User: Which surface of Sm protein F from Vairimorpha does this antibody Fv cover?
Target: MNTVQTENPKQFLNRLINKKIRIFLKWGQYYEGVLIEFDKYFNFVLSECKEYDNEFINEMGSIFIRCNNVKTVQEILDL
Starting heavy and light chains: VH: EVKLEESGGGLVQPGGSMKLSCAASGFTFSDYWMNWVRQSPEKGLEWVAEIDTPDGDSAIYYAESVKERFTILRDDSKSSVYLQMNSLRAEDTGIYYCSRAMILKPGIVTNGMDVWGAGTTVTVSS VL: DIQMTQSPTSLSASVGETVTITCRTSENIYGLLTWYQQKQGKSPQVLVYNANKLFDGVPSRFSGSGSGTQYSLKINSLQPEDFGTYYCQHSGFGLSTFGGGTKLEIK

Predicted starting complex, target first:
């Protein structure tokens, strides 16, 4: 068992199920919510989602975000 | 005016094939995931298939009851979605609706289908 | 798969009454629940999405509530046009599920 493990996108997202994440869209808006589910195409379901464009815009509740609009996905660490 | 119009239904024998069409108008078709949903007195509303937008690898999903027998397709140049149905069975009988998944914004989808067609009837009977 | 149980299956009520229809799910669906009305001979029409958000153009006498595994549609002061069948619905990736329906009849 001498392999170095690297985290692929599926492993990264599986670890984040039920955790708060941030998803940036390609045009700069971002969404923060709890990751509930993703599919093999990397479409996402978020709950308790909030919308931001530099500042808070709106509460979205639960939403689906299409993969083709996603720039980056980040874990939010609450310390 | 946002509208979906299904066509192609009719009578078909068990084991036969049929292709349903749905023409969309009045909205930016490429922004929407599209669905087929069927209805019968015995089962009520039953989701059949969903197809994502064509930009990138399209997500395609089927109900287990139709998997490997039905194919959902979309043609954005014609603002249309199709359902190719093969190896038809009596339990496939019903009214087939085309519907679009509700969006809050381009790229942001919510649960639900906000526009439905009037439906087209498929009868599988000998 | 998520099981969706609507109750009651049918209901008789008079114009002016207030009724509540419930939808229970086999697991948490995080408010991803939509209510539809279907009048006889017509396709379903959305009333409430995301558990409690009223769809544009729907009368305010309709309201949705609930979270987790239990959800309700309330119709205040029934009107003649409110009689028909009501469905709840949830979808995740690769599966969409409808409740069995609640038929609301005029008494």
């Amino acid at each position: 068992m001498n392999t170095v493990q690297t985290e692929n996108p599926k492993q990264f997202l599986n670890r984040l199920i039920n955790k708060k994440i941030r998803i940036f869209l390609k045009w700069g808006q971002y969404y923060e919510g709890v990751l509930i589910e993703f599919d093999k195409y990397f479409n996402f379901v978020l709950s308790e989602c909030k919308e931001y464009d530099n500042e808070f815009i709106n509460e979205m509740g639960s939403i689906f975000i299409r993969c083709n609009n996603v720039k980056t996905v980040q874990e939010i660490l609450d310390l | 005016e946002v509208k979906l119009e299904e066509s192609g239904g009719g009578l078909v024998q068990p084991g036969g094939s049929m292709k349903l069409s749905c023409a969309a108008s009045g909205f930016t078709f490429s922004d929407y995931w599209m669905n087929w949903v069927r209805q019968s007195p015995e089962k009520g509303l039953e989701w059949v298939a969903e197809i994502d937008t064509p930009d990138g690898d399209s997500a395609i999903y089927y109900a287990e009851s139709v998997k490997e027998r039905f194919t959902i397709l979309r043609d954005d140049s014609k603002s249309s979605v199709y359902l190719q149905m093969n190896s038809l069975r009596a339990e496939d009988t019903g009214i087939y609706y085309c519907s679009r998944a509700m969006i809050l914004k381009p790229g942001i989808v919510t649960n639900g289908m906000d526009v439905w067609g009037a439906g087209t009837t498929v009868t599988v009977s000998s | 798969d998520i099981q969706m149980t609507q109750s009651p299956t049918s209901l008789s009520a008079s114009v002016g009454e207030t009724v509540t229809i419930t939808c229970r799910t086999s697991e948490n669906i995080y408010g991803l629940l939509t209510w539809y009305q279907q009048k006889q001979g017509k396709s379903p029409q959305v009333l409430v999405y995301n558990a409690n958000k009223l769809f544009d153009g729907v009368p305010s006498r309709f309201s949705g509530s609930g979270s987790g595994t239990q959800y309700s549609l309330k119709i205040n002061s029934l009107q003649p046009e409110d009689f028909g069948t009501y469905y709840c619905q949830h979808s995740g990736f690769g599966l969409s599920t409808f409740g069995g329906g609640t038929k609301l009849e005029i008494k």

Model: It covers mainly the strands around target Glu37, Val45 and Phe64, plus loop residues Tyr41 and Arg66. All structures and outcomes here are computed estimates, and none is measured. Numbering runs sequentially along each chain. Antibody residues are marked heavy or light, and unmarked ones belong to the target. Each design builds on the incumbent, the best so far.

User: Claim: heavy threonine 110 to glutamine and asparagine 111 to isoleucine, with light leucine 32 to threonine and phenylalanine 93 to tyrosine, make a better binder. Agree or disagree?

Model: Disagree; predicted binding is far worse. Light Phe93 originally nestles among Phe38, Phe44, Val45 and Phe64, light Leu32 meets Ser62, and both heavy residues graze Phe64. The variant has no reliable placement, so the cause stays unclear.

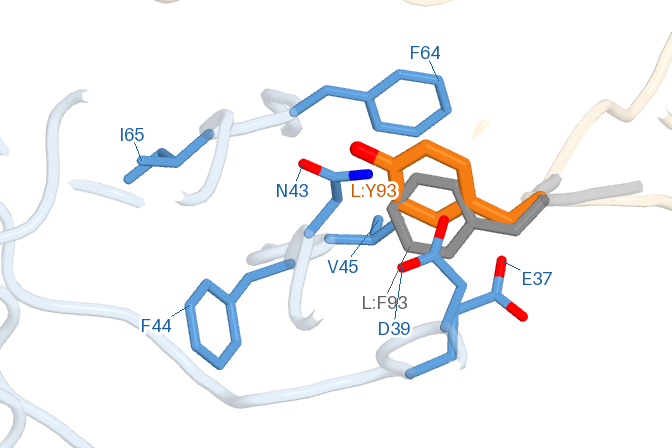
Light phenylalanine 93 to tyrosine near Phe44, Val45 and Phe64, with the old side chain gray, the new orange and target residues blue. The close-ups each come from a single predicted structure, whose polar contacts are dashed; the text counts only contacts that most of the models share.

User: Are heavy aspartate 55 to alanine and light glycine 31 to lysine expected to enhance or reduce affinity?

Model: They are expected to reduce it. In CDR-H2, alanine still touches Asn68 but loses aspartate's hydrogen bond to it. Light Lys31, like the glycine, finds no lasting partner, so that loss may go uncompensated here.

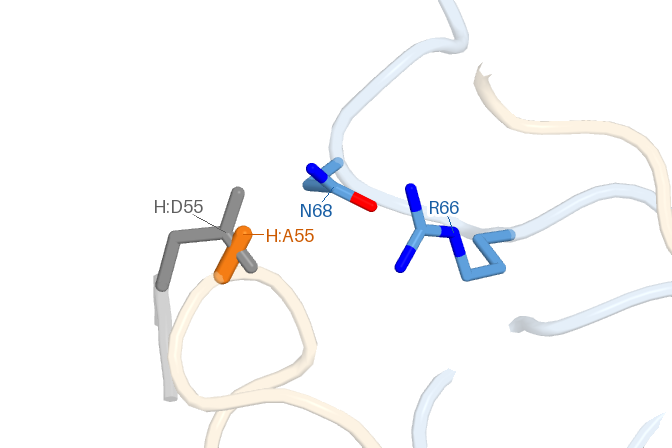
Heavy aspartate 55 to alanine beside Arg66 and Asn68.

User: Evaluate heavy isoleucine 108 to leucine with light leucine 32 to serine: better, worse or equivalent?

Model: A far worse binder is predicted. Heavy Ile108 in CDR-H3 rests against Tyr31, Ile63 and Ile65. Leucine branches differently, while serine removes hydrocarbon beside Ser62. Either could matter, but the complex is too uncertain to tell.

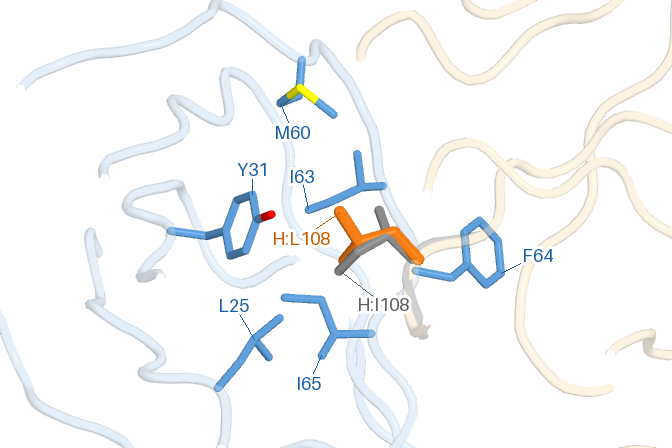
Heavy isoleucine 108 to leucine near Tyr31, Ile63 and Ile65.

User: Might heavy alanine 59 to lysine with isoleucine 108 to threonine bind more poorly?

Model: Yes, much poorer binding is expected. Heavy Lys59 keeps the Tyr41 contact, but heavy Thr108 only brushes Tyr31, Ile63 and Phe64. A smaller, polar side chain probably covers this hydrophobic patch poorly.

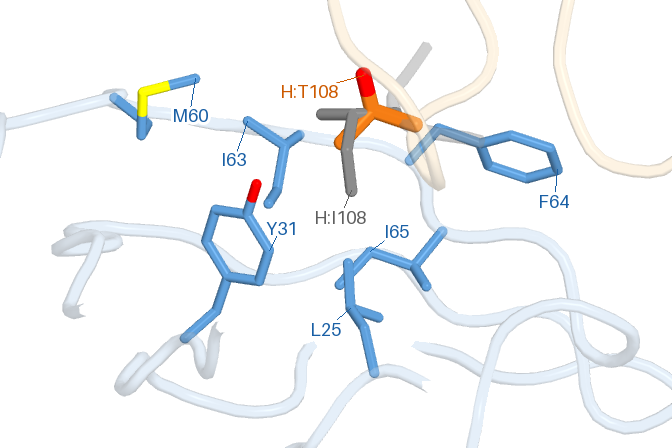
Heavy isoleucine 108 to threonine near Tyr31, Ile63 and Phe64.

User: Claim: heavy leucine 104 to glutamine with light phenylalanine 93 to histidine beats the incumbent. Agree?

Model: Disagree; it is predicted to bind worse. Heavy Gln104 loses Met60. Light His93 hydrogen-bonds to Glu37 but leaves the rest of phenylalanine's pocket, and the antibody shifts. The polar bond apparently cannot replace the lost nonpolar contact.

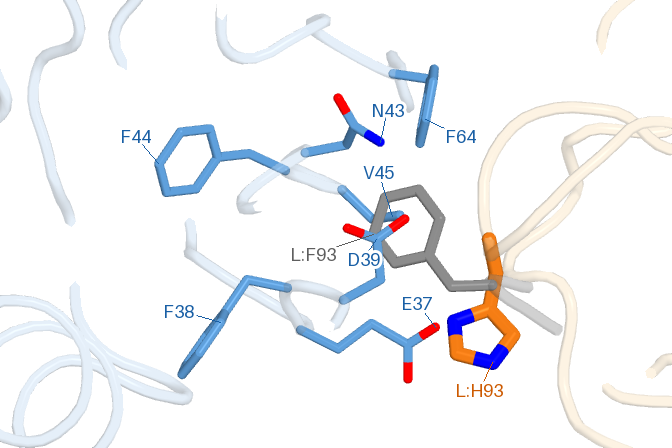
Light phenylalanine 93 to histidine near Glu37, Phe44 and Phe64.

User: Should heavy threonine 53 to valine with aspartate 55 to glycine raise or lower affinity?

Model: They are expected to lower it. Valine still lies against Arg66 but lacks the hydroxyl that bonded to it, and glycine lets go of Asn68. This polar edge plausibly favors hydrogen-bonding partners.

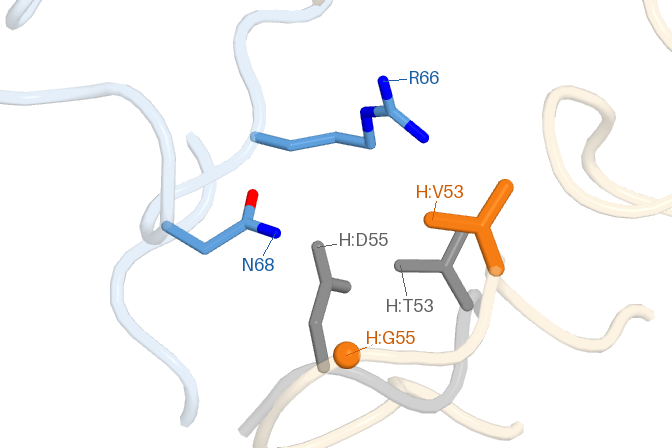
Heavy threonine 53 to valine and aspartate 55 to glycine beside Arg66 and Asn68.

User: Evaluate heavy serine 30 to arginine, alanine 59 to glycine and leucine 104 to alanine, with light tyrosine 30 to serine.

Model: A worse binder is predicted. Heavy Arg30 loses serine's faint touch on Arg66, while heavy Gly59 and Ala104 loosen from Tyr41 and Met60, respectively. Light Ser30 keeps Ile36 but loses Ser47 and the backbone bond to Ser62. Several small losses may add up.

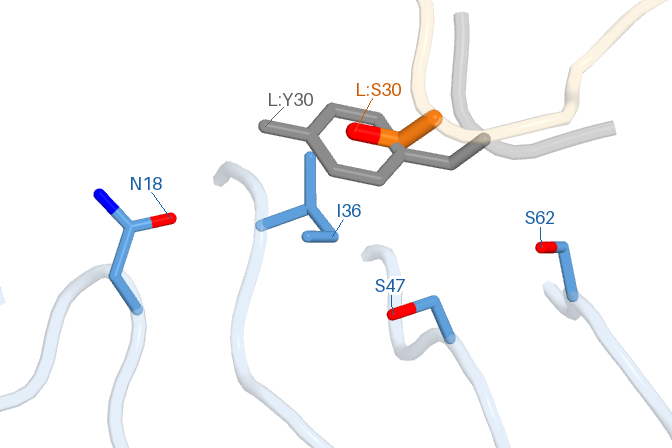
Light tyrosine 30 to serine near Ile36, Ser47 and Ser62.

User: Might heavy threonine 110 to serine with light glycine 92 to isoleucine weaken binding?

Model: No; predicted binding is similar. Heavy Ser110 still skims Phe64, though no longer Ser62. Light Ile92 settles against Glu37 and Val45, where glycine offered little, yet the added contact brings no evident gain.

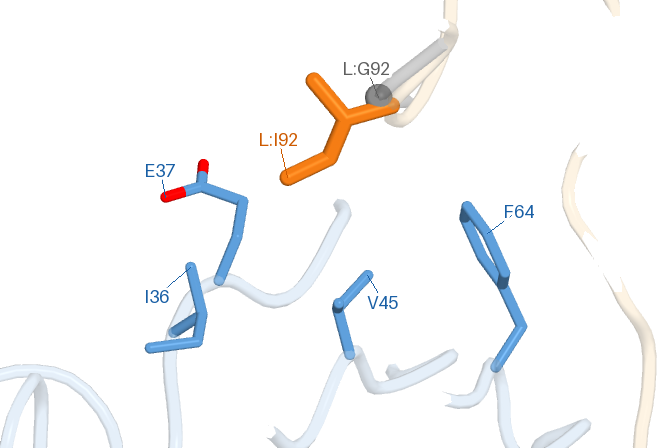
Light glycine 92 to isoleucine near Glu37 and Val45.

User: Claim: heavy glycine 107 to leucine with isoleucine 108 to glycine improves binding. Agree?

Model: Disagree; the prediction is far worse, with no dependable bound arrangement. In the incumbent, heavy Gly107 bonds backbone to backbone with Arg66. Leucine may strain that geometry, while glycine at heavy 108 removes the side chain covering Tyr31, Ile63 and Ile65.

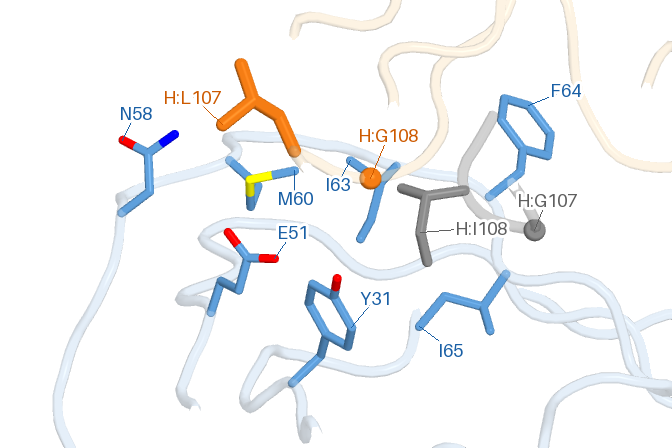
Heavy glycine 107 to leucine and isoleucine 108 to glycine, overlaid on the incumbent's pose near Tyr31, Ile63 and Ile65.

User: Are heavy alanine 59 to valine and lysine 105 to asparagine, with light glycine 92 to tyrosine, expected to enhance or reduce affinity?

Model: Neither is expected. Heavy Val59 keeps Tyr41, heavy Asn105 replaces the Glu51 salt bridge with a hydrogen bond, and light Tyr92 leans on Ile36 and Glu37. Some contacts with Arg66 disappear, so gains and losses may cancel.

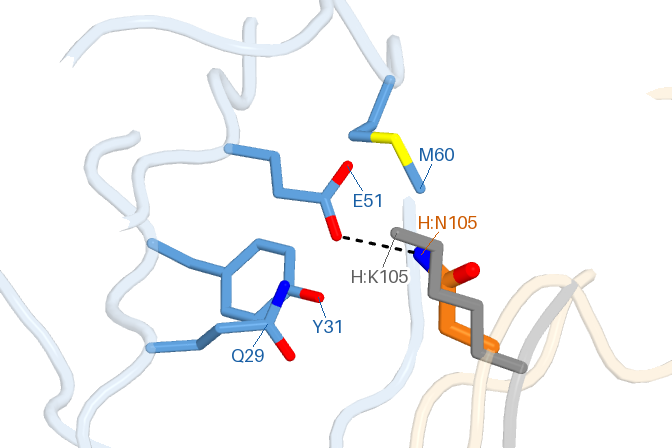
Heavy lysine 105 to asparagine near Glu51 and Met60.

User: Evaluate heavy aspartate 57 to glycine with light leucine 32 to glutamate and phenylalanine 93 to serine.

Model: A far worse binder is predicted, with no trustworthy pose. Heavy Asp57 originally touches Tyr41. Glutamate puts charge where leucine met Ser62, and serine probably leaves phenylalanine's pocket unfilled, but their effects cannot be separated.

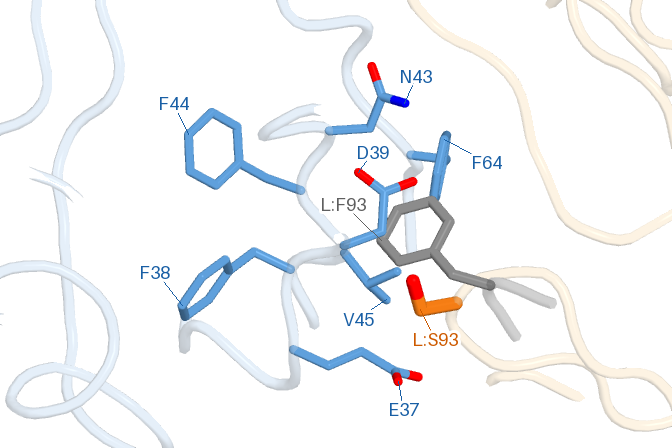
Light phenylalanine 93 to serine near Phe38, Phe44 and Phe64.

User: Might heavy alanine 59 to tyrosine and asparagine 111 to tryptophan, with light phenylalanine 93 to tyrosine, bind more poorly?

Model: Yes, poorer binding is expected. Heavy Tyr59 adds Cys67 to its Tyr41 contact, and heavy Trp111 presses on Phe64. Light Tyr93 bonds to the Phe44 backbone but loses Glu37 and Phe38. CDR-H2 also loses hydrogen bonds to Arg66 and Asn68, so the added bulk may disturb the fit.

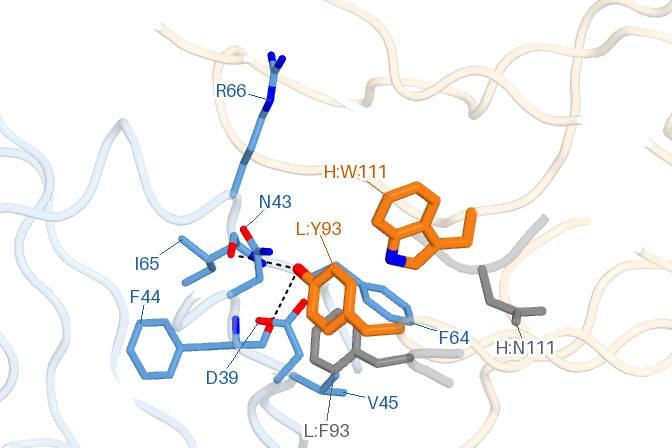
Light phenylalanine 93 to tyrosine and heavy asparagine 111 to tryptophan near Phe44 and Phe64.

User: Claim: heavy tyrosine 32 to glutamine, tryptophan 33 to tyrosine and valine 109 to isoleucine give a better binder. Agree?

Model: Disagree; predicted binding is about equal. Heavy 32 has no stable contact either way. Heavy Tyr33 keeps Arg66 but loses Phe64, while heavy Ile109 does the reverse and retains its backbone bond to Phe64. Both target residues stay covered, which may explain the tolerance.

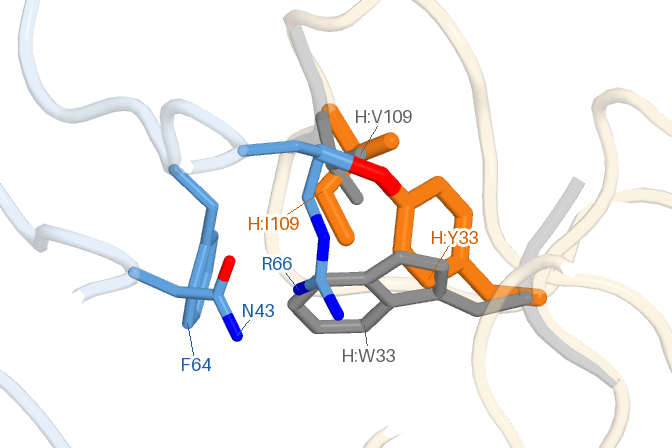
Heavy valine 109 to isoleucine and tryptophan 33 to tyrosine beside Phe64 and Arg66.

User: Should light glycine 92 to serine with phenylalanine 93 to leucine raise or lower affinity?

Model: They are expected to raise it, and this design becomes the incumbent. Light Ser92, like glycine, only grazes Glu37 and Phe64. Light Leu93 keeps all of phenylalanine's neighbors and adds a backbone hydrogen bond to Glu37. Leucine may fill the pocket while letting CDR-L3 sit better, though serine could contribute.

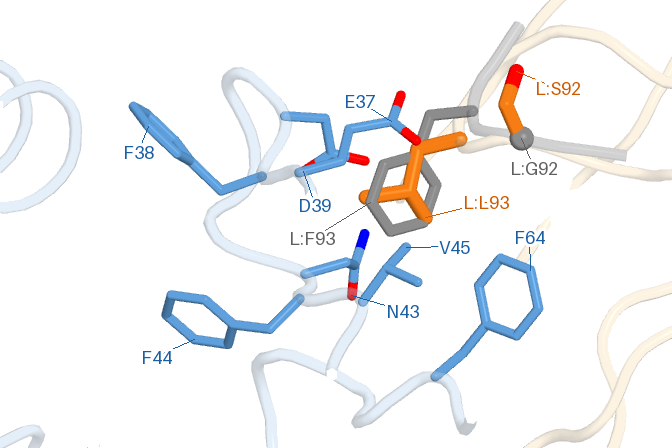
Light phenylalanine 93 to leucine and glycine 92 to serine near Glu37, Phe44 and Phe64.

User: Evaluate heavy aspartate 57 to glycine and threonine 110 to serine, with light lysine 53 to arginine.

Model: A better binder is predicted, and all three substitutions carry forward. Where lysine had no steady partner, light Arg53 bonds to the Glu59 backbone and lies against Met60, plausibly helped by its broad guanidinium group. Heavy Gly57 and Ser110 make only faint contacts, but heavy Asp55 gains a salt bridge to Arg66, so either chain could be responsible.

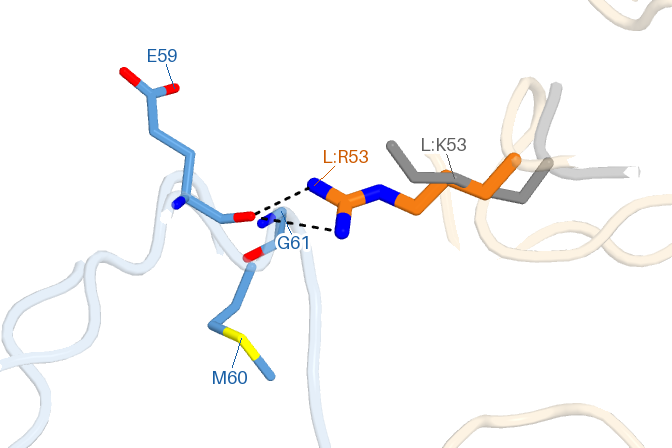
Light lysine 53 to arginine beside Glu59 and Met60.

User: Might heavy proline 54 to threonine, with light arginine 53 to valine and leucine 93 to asparagine, weaken binding?

Model: Yes, far weaker binding is expected. Heavy Thr54 loses the backbone bond to Asn68, and light Val53 reaches neither Glu59 nor Met60. Light Asn93 bonds to the Asn43 backbone but abandons Phe38, Phe44 and Val45, again suggesting that this pocket favors hydrocarbon.

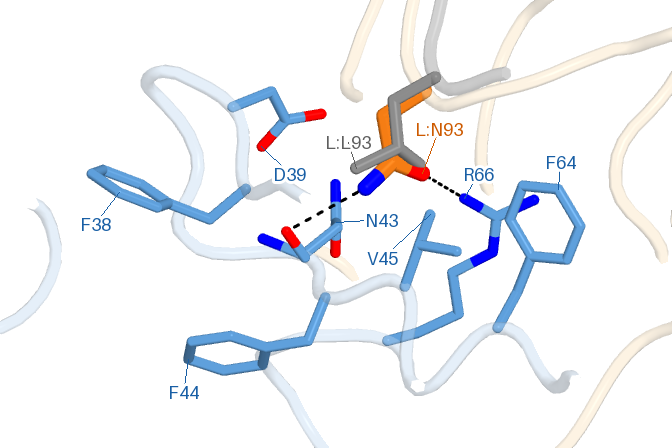
Light leucine 93 to asparagine near Asn43, Phe44 and Val45.

User: Claim: heavy aspartate 55 to alanine and isoleucine 103 to leucine, with light glycine 31 to lysine and serine 91 to glutamine, beat the incumbent. Agree?

Model: Agree; predicted binding is better, making this the incumbent. Light Gln91 rests on Phe64, which serine only brushed, and light Lys31 grazes Ser62. Heavy Leu103 loosens from Arg66. Heavy Ala55 gives up the Arg66 salt bridge but keeps backbone bonds to Cys67 and Asn68. The alanine and lysine pair fared worse earlier, so the changed surroundings or the other substitutions probably make the difference.

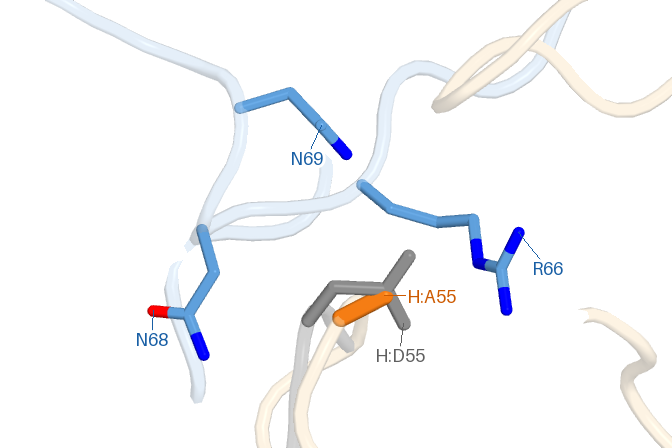
Heavy aspartate 55 to alanine beside Arg66, Asn68 and Asn69.

User: Are heavy valine 109 to methionine and light arginine 53 to asparagine expected to enhance or reduce affinity?

Model: They are expected to reduce it, so the incumbent stays. Heavy Met109 keeps the backbone bond to Phe64 and adds packing there. Light Asn53 loses Glu59 and Met60, probably being too short, and heavy Thr53 loses its bond to Arg66.

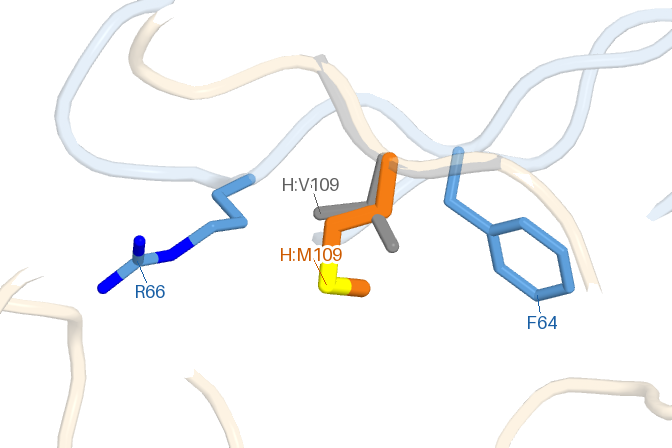
Heavy valine 109 to methionine beside Phe64 and Arg66.

User: Which design is best overall, and what does this target want?

Model: The best is the incumbent, with heavy Ala55, Gly57, Leu103 and Ser110 and light Lys31, Arg53, Gln91, Ser92 and Leu93. It is predicted to bind far better than the start, with a confidently modelled interface.
Its sequences: VH: EVKLEESGGGLVQPGGSMKLSCAASGFTFSDYWMNWVRQSPEKGLEWVAEIDTPAGGSAIYYAESVKERFTILRDDSKSSVYLQMNSLRAEDTGIYYCSRAMLLKPGIVSNGMDVWGAGTTVTVSS VL: DIQMTQSPTSLSASVGETVTITCRTSENIYKLLTWYQQKQGKSPQVLVYNANRLFDGVPSRFSGSGSGTQYSLKINSLQPEDFGTYYCQHQSLGLSTFGGGTKLEIK

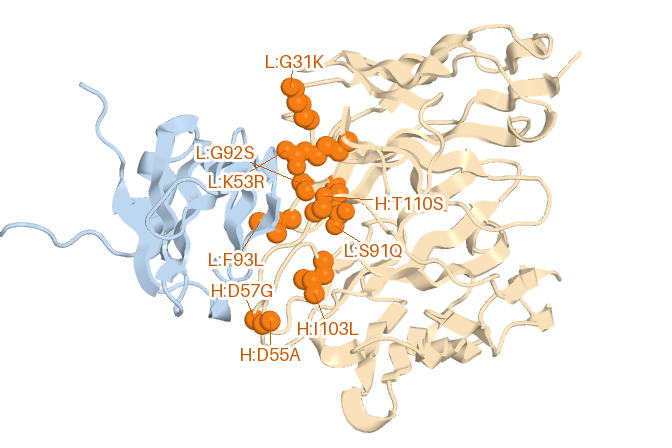
The final complex, with the target pale blue, the antibody pale orange and side chains differing from the start as orange spheres.

The predictions favor hydrophobic anchors: leucine at light 93 among Phe38, Phe44, Val45 and Phe64, and isoleucine at heavy 108 against Tyr31, Ile63 and Ile65. Between them, heavy Gly107 and Val109 pair through their backbones with Arg66 and Phe64. Around the rim, they favor long, positive arginine at light 53 reaching Glu59 and Met60, and CDR-H2 hydrogen bonds to Arg66 and Asn68. Light 92 appears to accept varied sizes.

They disfavor polar residues at light 93 or light 32, replacing heavy Ile108, and shortening light Arg53. Because substitutions always come in combination, these preferences remain inferences.